Changes to a minibinder against CutA

The target was the divalent cation tolerance protein CutA from Tissierellia. Its binding site combined a largely polar helical surface with loops bearing aromatic and other nonpolar side chains.

Target sequence: MMYIKVEVFIPEQYEKNLIDALNTQGLLGAGAYDYVYASTKVMGHWRPLAGSKPFIGQTGALCGSKELKLEFRIQKNQKNVAESIIRRNHPYEEPIINFIELI

Starting binder, 91 residues: SEERARRLLEEFLAAVERKSRQQWEIFEEDVAAARAELAERIESGGEDAVTEEEAEEQFARFLRITGAELVSAMLATFDFYYSQLQERLAQ

Predicted starting complex, target first:
């Protein structure tokens, strides 16, 4: 029916756990293939603000870390399942997860 | 210093606890959703209908698979925060 693109940023060491979990639930399928996704090496950037309790980085300091941008397509009705799997299998408390409608 | 090391250990434990609690809460929500979905299929007369026995078997399989995934994810969480702790202690 309608499709959405998922983008998630994750440290490279945790890619396999997340990708396997997504594929086990049928979220990485495309026709006669599974494990259909793209990965791009990126540098993540952030600065924790006052009042945050960062374990990664320091309040007030600009931080960077090597990550992967993972990209794949799901049906719109699979958004909640995908989000649950990503959040369970992501090491960050508040990972960046983008859901983008496709035409 | 001892003070710094103690503070970093406390921060590490708090971070692991917060993430693990989040993972558990998500798991609990998924369990509740699975129960509700199977309950609807027991009441359904449609193509997706199941008997109570089939629902029990499907729910048990769901718990086994999802529970193993949860444990694996929690171990990865511990590993992630432990590696960050080691990095901070080396500073």
């Amino acid at each position: 029916m309608m499709y959405i693109k998922v983008e998630v940023f994750i440290p490279e060491q945790y890619e396999k756990n997340l990708i396997d979990a997504l594929n086990t639930q049928g979220l990485l399928g495309a026709g006669a293939y599974d494990y259909v996704y793209a990965s791009t090496k990126v540098m993540g950037h952030w600065r924790p603000l006052a009042g945050s309790k960062p374990f990664i980085g320091q309040t007030g300091a600009l931080c960077g870390s090597k990550e992967l941008k993972l990209e794949f397509r799901i049906q719109k009705n699979q958004k909640n399942v995908a989000e649950s799997i990503i959040r369970r299998n992501h090491p960050y408390e508040e990972p960046i997860i983008n859901f983008i409608e496709l035409i | 210093s001892e003070e710094r090391a103690r503070r970093l250990l406390e921060e590490f434990l708090a971070a692991v606890e917060r993430k693990s609690r989040q993972q558990w809460e998500i798991f609990e929500e998924d369990v509740a959703a699975a129960r509700a979905e199977l309950a609807e299929r027991i009441e359904s007369g449609g193509e997706d209908a199941v008997t109570e026995e089939e629902a029990e078997e499907q729910f048990a399989r769901f718990l086994r698979i999802t529970g193993a995934e949860l444990v694996s994810a929690m171990l990865a969480t511990f590993d992630f925060y432990y590696s960050q702790l080691q990095e901070r202690l080396a500073q």

On the target, Tyr14, Ile56, Pro91 and Tyr92 surrounded the binder's Phe80, while target Phe55 lay against the binder's first and second helices. Elsewhere, target Arg88 formed salt bridges with binder Asp30 and Glu69, and target Glu93 paired with binder Arg18.

All structures and binding effects here came from computed models of the complex, not from measurements. Each variant was made from, and compared with, the best design so far, called the reference. Residues belong to the binder unless marked as the target's.

The first variant, with leucine in place of both Phe12 and Phe80 and tryptophan in place of Glu69, was predicted to bind far less tightly than the reference. Phe12 had rested on target Phe55, Phe80 had filled the pocket beside target Tyr14, and Glu69 had engaged target Arg88 and Asn89. No reliable pose emerged, so the loss of those rings and that charge was only a plausible explanation.

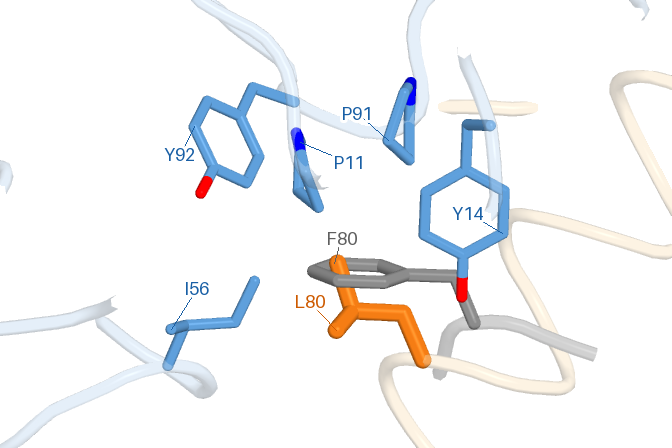
Leucine (orange) in place of Phe80 (gray), with target residues including Tyr14, Pro91 and Tyr92 in blue. Dashes in these pictures mark polar contacts in a single prediction; the text goes by what most predictions agree on, which may be fewer bonds.

With histidine in place of Arg18 and serine in place of Leu70, the binder's predicted hold loosened. Histidine still reached target Glu93, but through a hydrogen bond instead of a salt bridge, as befits a mostly uncharged side chain. The small serine only grazed target Arg88, against which leucine had packed. Either loss could have mattered.

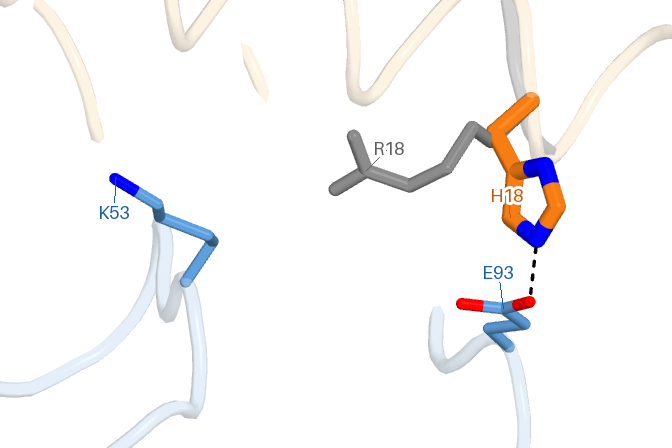
Histidine in place of Arg18, with target Lys53 and Glu93.

Asparagine in place of Asp30, tyrosine in place of Phe80 and leucine in place of Gln84 together weakened the modelled interaction. The tyrosine added contact with target Pro11 but lost a backbone hydrogen bond to target Tyr14, and the leucine reached target Ile56. Neutral asparagine hydrogen-bonded to target Ser84 and Arg88 but gave up the salt bridge, which may have outweighed the extra packing.

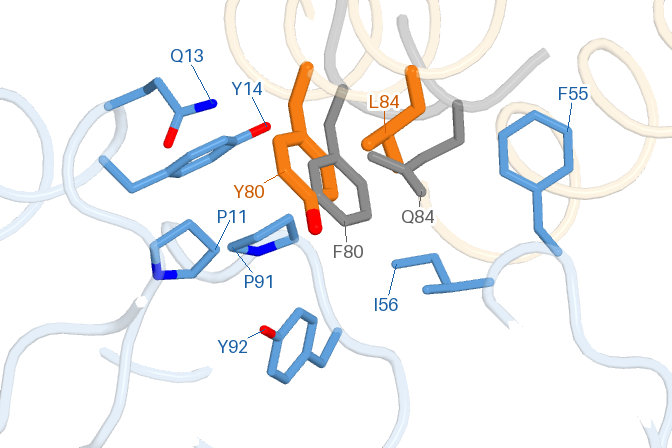
Tyrosine in place of Phe80 and leucine in place of Gln84, with target Tyr14, Phe55 and Ile56.

With tyrosine in place of Phe80 and methionine in place of Leu85, predicted binding stayed about level, and the starting design remained the reference. Tyrosine reproduced phenylalanine's contacts, and position 85 still only brushed target Phe55. The pocket apparently tolerated a hydroxyl, which suggested that the previous variant had suffered from its other changes.

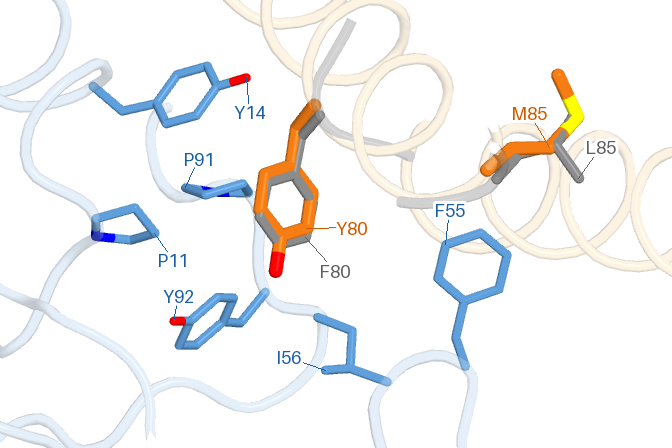
Tyrosine in place of Phe80 and methionine in place of Leu85, with target Tyr14, Phe55 and Tyr92.

As a result of arginine in place of Ser72, predicted affinity was gained, and this variant became the reference. The change came alone, so the credit was clear, but the contacts did not explain it: both side chains, on the second helix, made only glancing contact with target Asn17.

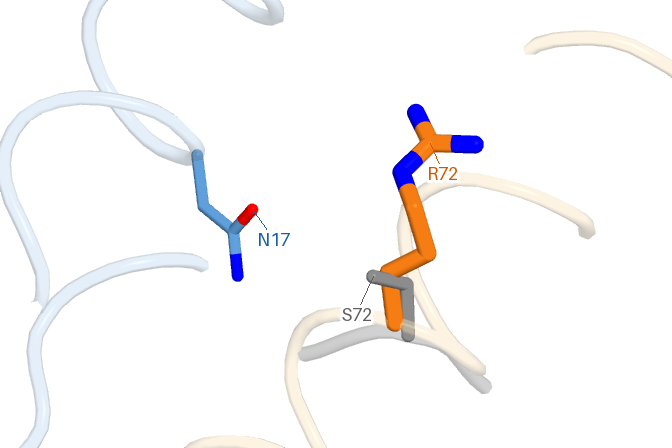
Arginine in place of Ser72, with target Asn17.

The variant with tyrosine in place of Leu9, glutamine in place of Glu17 and valine in place of Ile42 was predicted to bind more tightly, and all three changes joined the reference. None of these first-helix positions touched the target consistently, before or after. An indirect effect on the binder's fold was possible, but the contacts offered no reason.

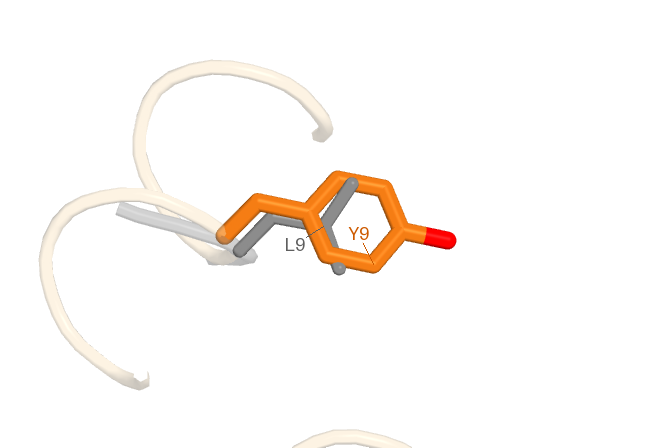
Tyrosine in place of Leu9, with no target residue near enough to show.

With methionine in place of Phe12, asparagine in place of Ala15 and lysine in place of Glu69, the modelled hold loosened greatly, and the binder could not be placed with confidence. Phe12 and Ala15 had offered target Phe55 a nonpolar surface, which asparagine would make more polar. Lysine reversed the charge facing target Arg88, possibly turning attraction into repulsion.

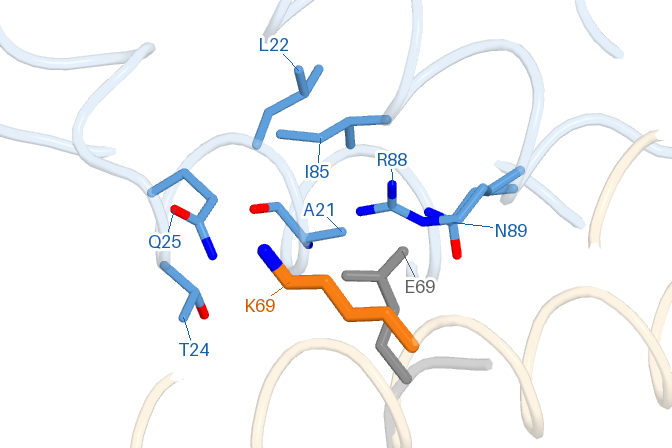
Lysine in place of Glu69, laid onto the earlier design's pose, with target Ala21, Arg88 and Asn89.

Aspartate in place of Glu69, methionine in place of Ala73 and phenylalanine in place of Tyr81 sharply weakened the predicted interaction. The new pose was uncertain, leaving only the old contacts as clues. Phenylalanine lacked the hydroxyl for Tyr81's hydrogen bond to the backbone of target Pro91, methionine may have crowded target Asn89, and aspartate had less reach than glutamate.

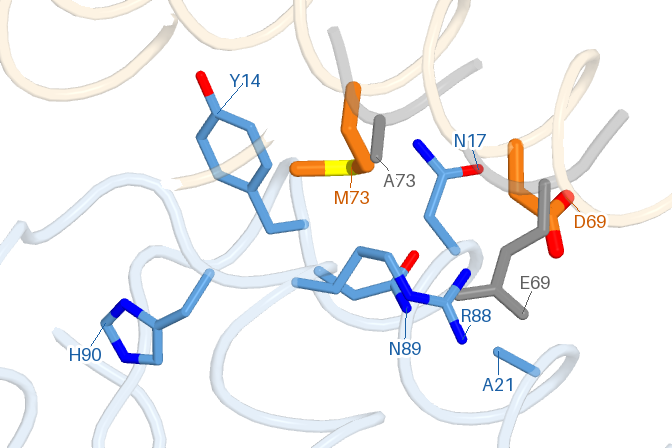
Methionine in place of Ala73 and aspartate in place of Glu69, with target Ala21, Arg88 and Asn89.

With glutamate in place of Ala15 and alanine in place of Gln84, computed binding fell. Both new residues still lay against target Phe55, and the binder's own Arg88 joined them. However, Arg18 lost its salt bridge to target Glu93, and Lys19 stopped packing there. The added acid, a helical turn from these basic residues, may have competed for them.

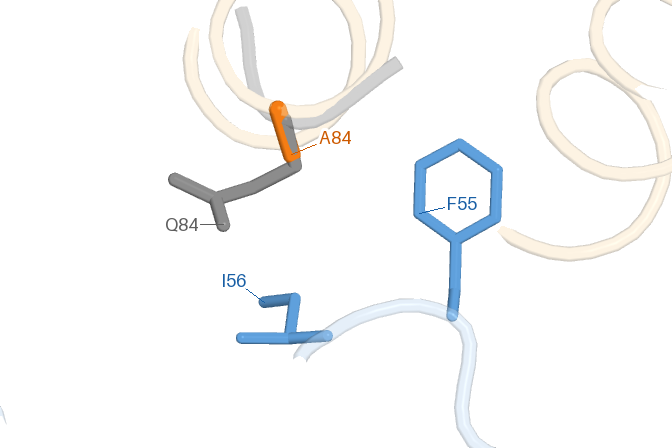
Alanine in place of Gln84, with target Phe55 and Ile56.

As a result of alanine in place of Glu11 and leucine in place of Phe80, much predicted affinity was lost. Alanine kept the contact with target Phe55, but leucine no longer reached target Tyr92, and Asp79 lost its hydrogen bond to target Tyr14. An underfilled pocket seemed the likelier cause, since leucine lacks the broad face of an aromatic ring.

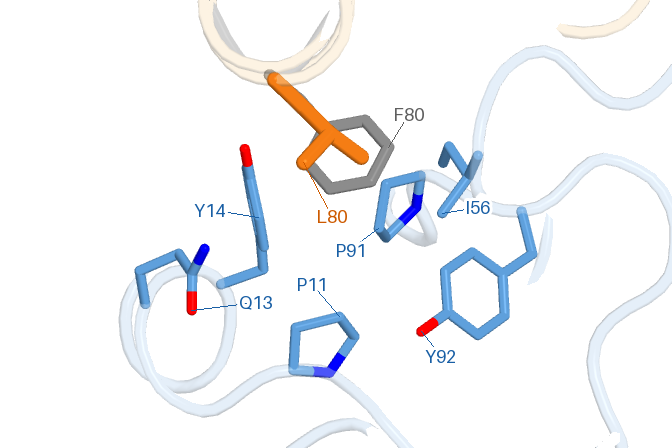
Leucine in place of Phe80, with target Tyr14, Ile56, Pro91 and Tyr92.

The complex with lysine in place of Glu11, aspartate in place of Glu69 and isoleucine in place of binder Arg88 was predicted to be less tight than the reference. Aspartate preserved the bonds to target Arg88 and Asn89 but lost the packing against target Ala21 and Asn89, hinting that length mattered alongside charge. Lysine still touched target Phe55, whereas isoleucine gave up arginine's hydrogen bond to that residue's backbone.

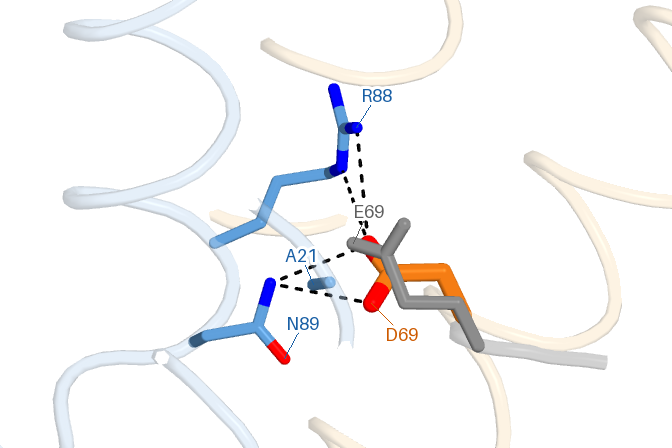
Aspartate in place of Glu69, with target Ala21, Arg88 and Asn89.

With proline in place of Glu11, arginine in place of Glu69 and valine in place of Leu85, the computed hold became far looser. Arginine stayed against target Ala21 and hydrogen-bonded to target Thr24, abandoning target Arg88 and Asn89. Positions 11 and 85 lost touch with target Phe55, and proline, which cannot donate a backbone hydrogen bond, may also have disturbed the first helix.

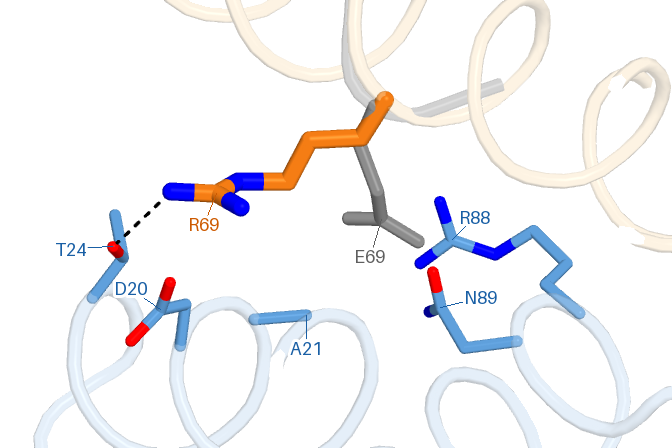
Arginine in place of Glu69, with target Ala21, Thr24 and Arg88.

Valine in place of Phe27 and leucine in place of Glu69 weakened the predicted interaction. Valine packed against target Arg88, which phenylalanine had scarcely reached. Leucine retained contact with target Ala21 but could form neither the salt bridge nor the hydrogen bond, suggesting that nonpolar contact alone was a poor substitute for glutamate.

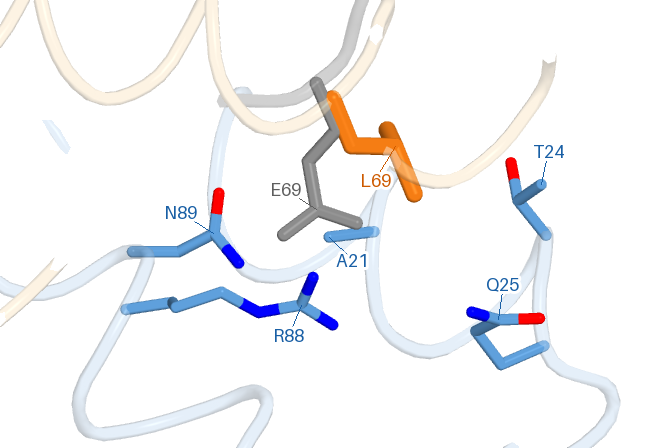
Leucine in place of Glu69, with target Ala21, Arg88 and Asn89.

With leucine in place of both Glu11 and Ala15 and lysine in place of Tyr81, modelled binding fell. The leucines still met target Phe55. Lysine kept the hydrogen bond to the backbone of target Pro91 but lost tyrosine's packing on target Phe55. Neighbouring Phe80 traded its contact with target Ile56 and backbone bond to target Tyr14 for contacts with target Pro11 and Gln13, perhaps a less favorable seating.

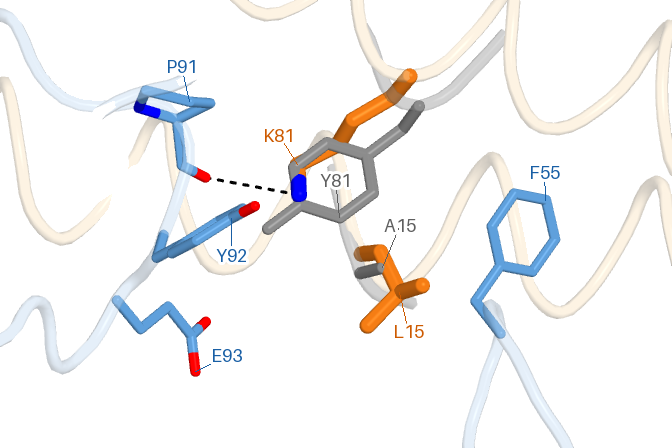
Lysine in place of Tyr81 and leucine in place of Ala15, with target Phe55 and Pro91.

As a result of leucine in place of Ala34 and tryptophan in place of Phe80, predicted affinity was gained, and both changes entered the reference. The larger ring kept phenylalanine's packing partners and added target Pro11. Hydrogen bonding to target Tyr14 passed from Asp79 and position 80 to Ala76 and Thr77, while Lys19 and Ala73 lost some packing. A fuller pocket was a reasonable explanation, although Leu34, with no lasting target contact, could have helped indirectly.

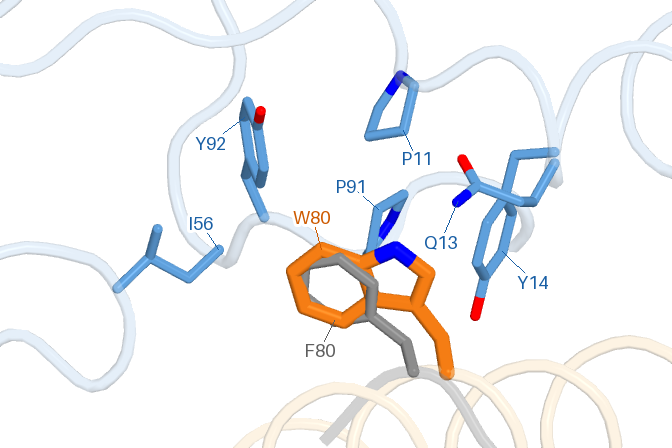
Tryptophan in place of Phe80, with target Pro11, Tyr14, Ile56, Pro91 and Tyr92.

With proline in place of Ser83, the predicted hold was essentially unchanged, and the reference was kept. Neither residue consistently met the target. Thr77 and Tyr81 lost hydrogen bonds to target Tyr14 and Pro91, respectively, while Thr66 gained one to target Gln25, perhaps compensating.

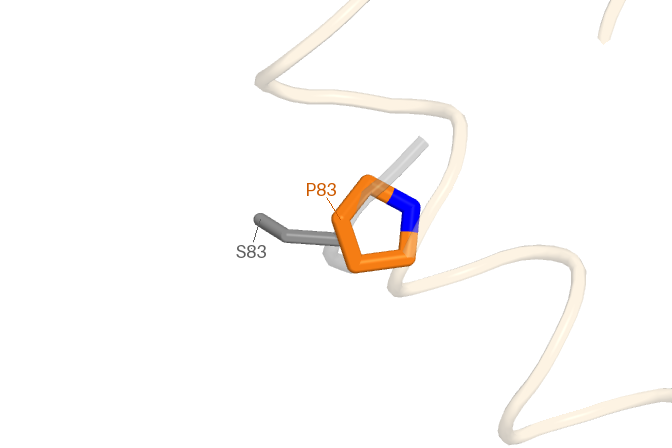
Proline in place of Ser83, with no target residue near enough to show.

Glutamate in place of Arg7 left the modelled interaction much as it was and was not carried forward. This first-helix position made no sustained target contact with either side chain, probably explaining why reversing its charge mattered little.

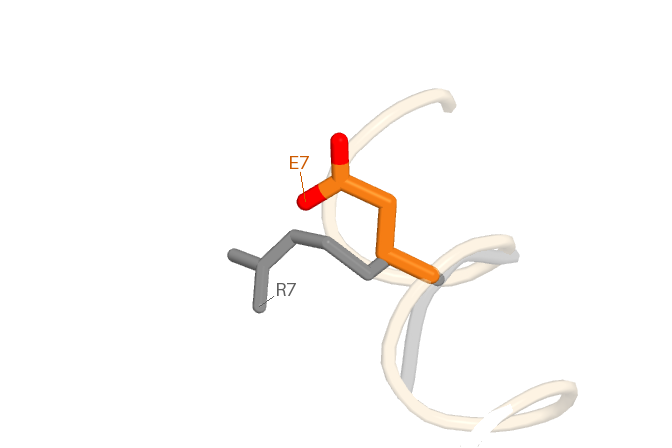
Glutamate in place of Arg7, with the target too distant to appear.

With glycine in place of Ala15 and valine in place of Ala73, predicted binding fell steeply. Position 15 and Glu11 both lost contact with target Phe55. Valine packed against target Asn89, but Glu69 left target Ala21 and Thr77 lost a hydrogen bond to target Tyr14. Removing a methyl group at one spot while adding bulk at another may have unsettled the fit, and both replacements suit helices less well than alanine.

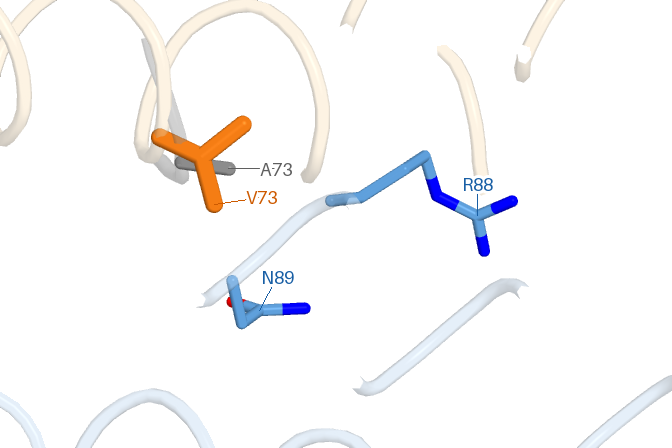
Valine in place of Ala73, with target Arg88 and Asn89.

Glutamine in place of Arg18, methionine in place of Ile26 and alanine in place of Glu69 brought a large loss of predicted affinity, with no dependable pose. Ile26 had rested on target Ser84, Arg87 and Arg88, and the other two residues had formed salt bridges to target Glu93 and Arg88. Removing those charges probably hurt, though methionine's share could not be separated.

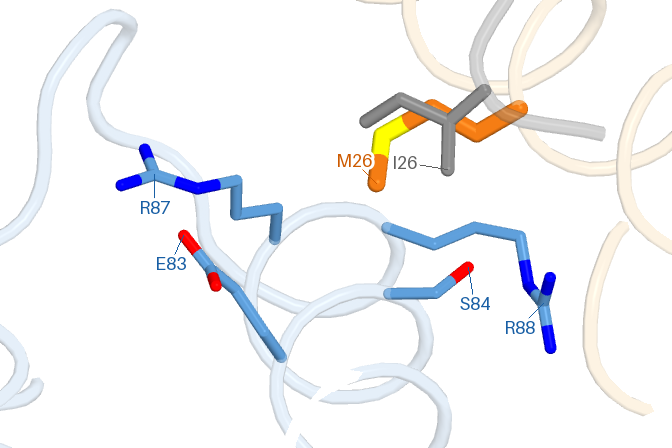
Methionine in place of Ile26, with target Ser84, Arg87 and Arg88.

The best design overall carried Tyr9, Gln17, Leu34, Val42, Arg72 and Trp80. It was predicted to bind far better than the start, with a confidently modelled interface.

Final binder: SEERARRLYEEFLAAVQRKSRQQWEIFEEDVAALRAELAERVESGGEDAVTEEEAEEQFARFLRITGAELVRAMLATFDWYYSQLQERLAQ

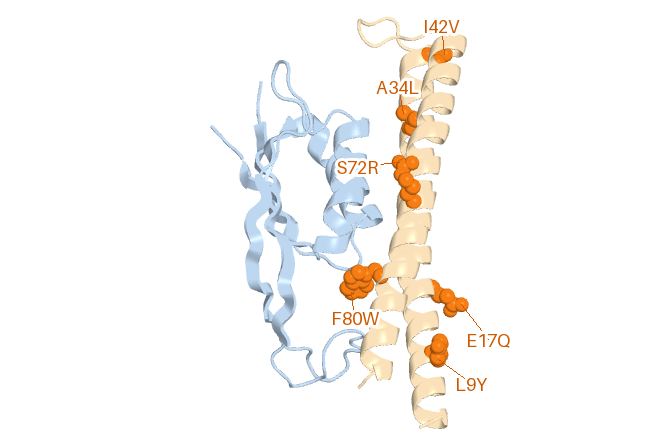
The final complex, with the target pale blue, the binder pale orange and side chains that differ from the start as orange spheres.

For this target, the predictions favored a large aromatic residue at binder position 80, in the pocket formed by target Pro11, Tyr14, Ile56, Pro91 and Tyr92. They also favored glutamate at 69, with the charge and reach to engage target Arg88, Asn89 and Ala21 together. Every variant replacing it fared worse, although always alongside other changes. Around target Phe55, the preferred surface included Phe12, the small Ala15 and Tyr81, which supplied both a ring and a hydrogen bond. Asp30 and Arg18 matched the charges of target Arg88 and Glu93, Ile26 added nonpolar packing, and Lys19, Gln22 and Gln23 bonded to the target's backbone. Arginine at 72 helped for reasons the contacts left open.

The changes to avoid, as inferred from variants that combined several, were leucine at 80, a shorter, neutral or positive side chain at 69, loss of charge at 18 or 30, replacement of Ala15 or Tyr81, and added bulk at 73.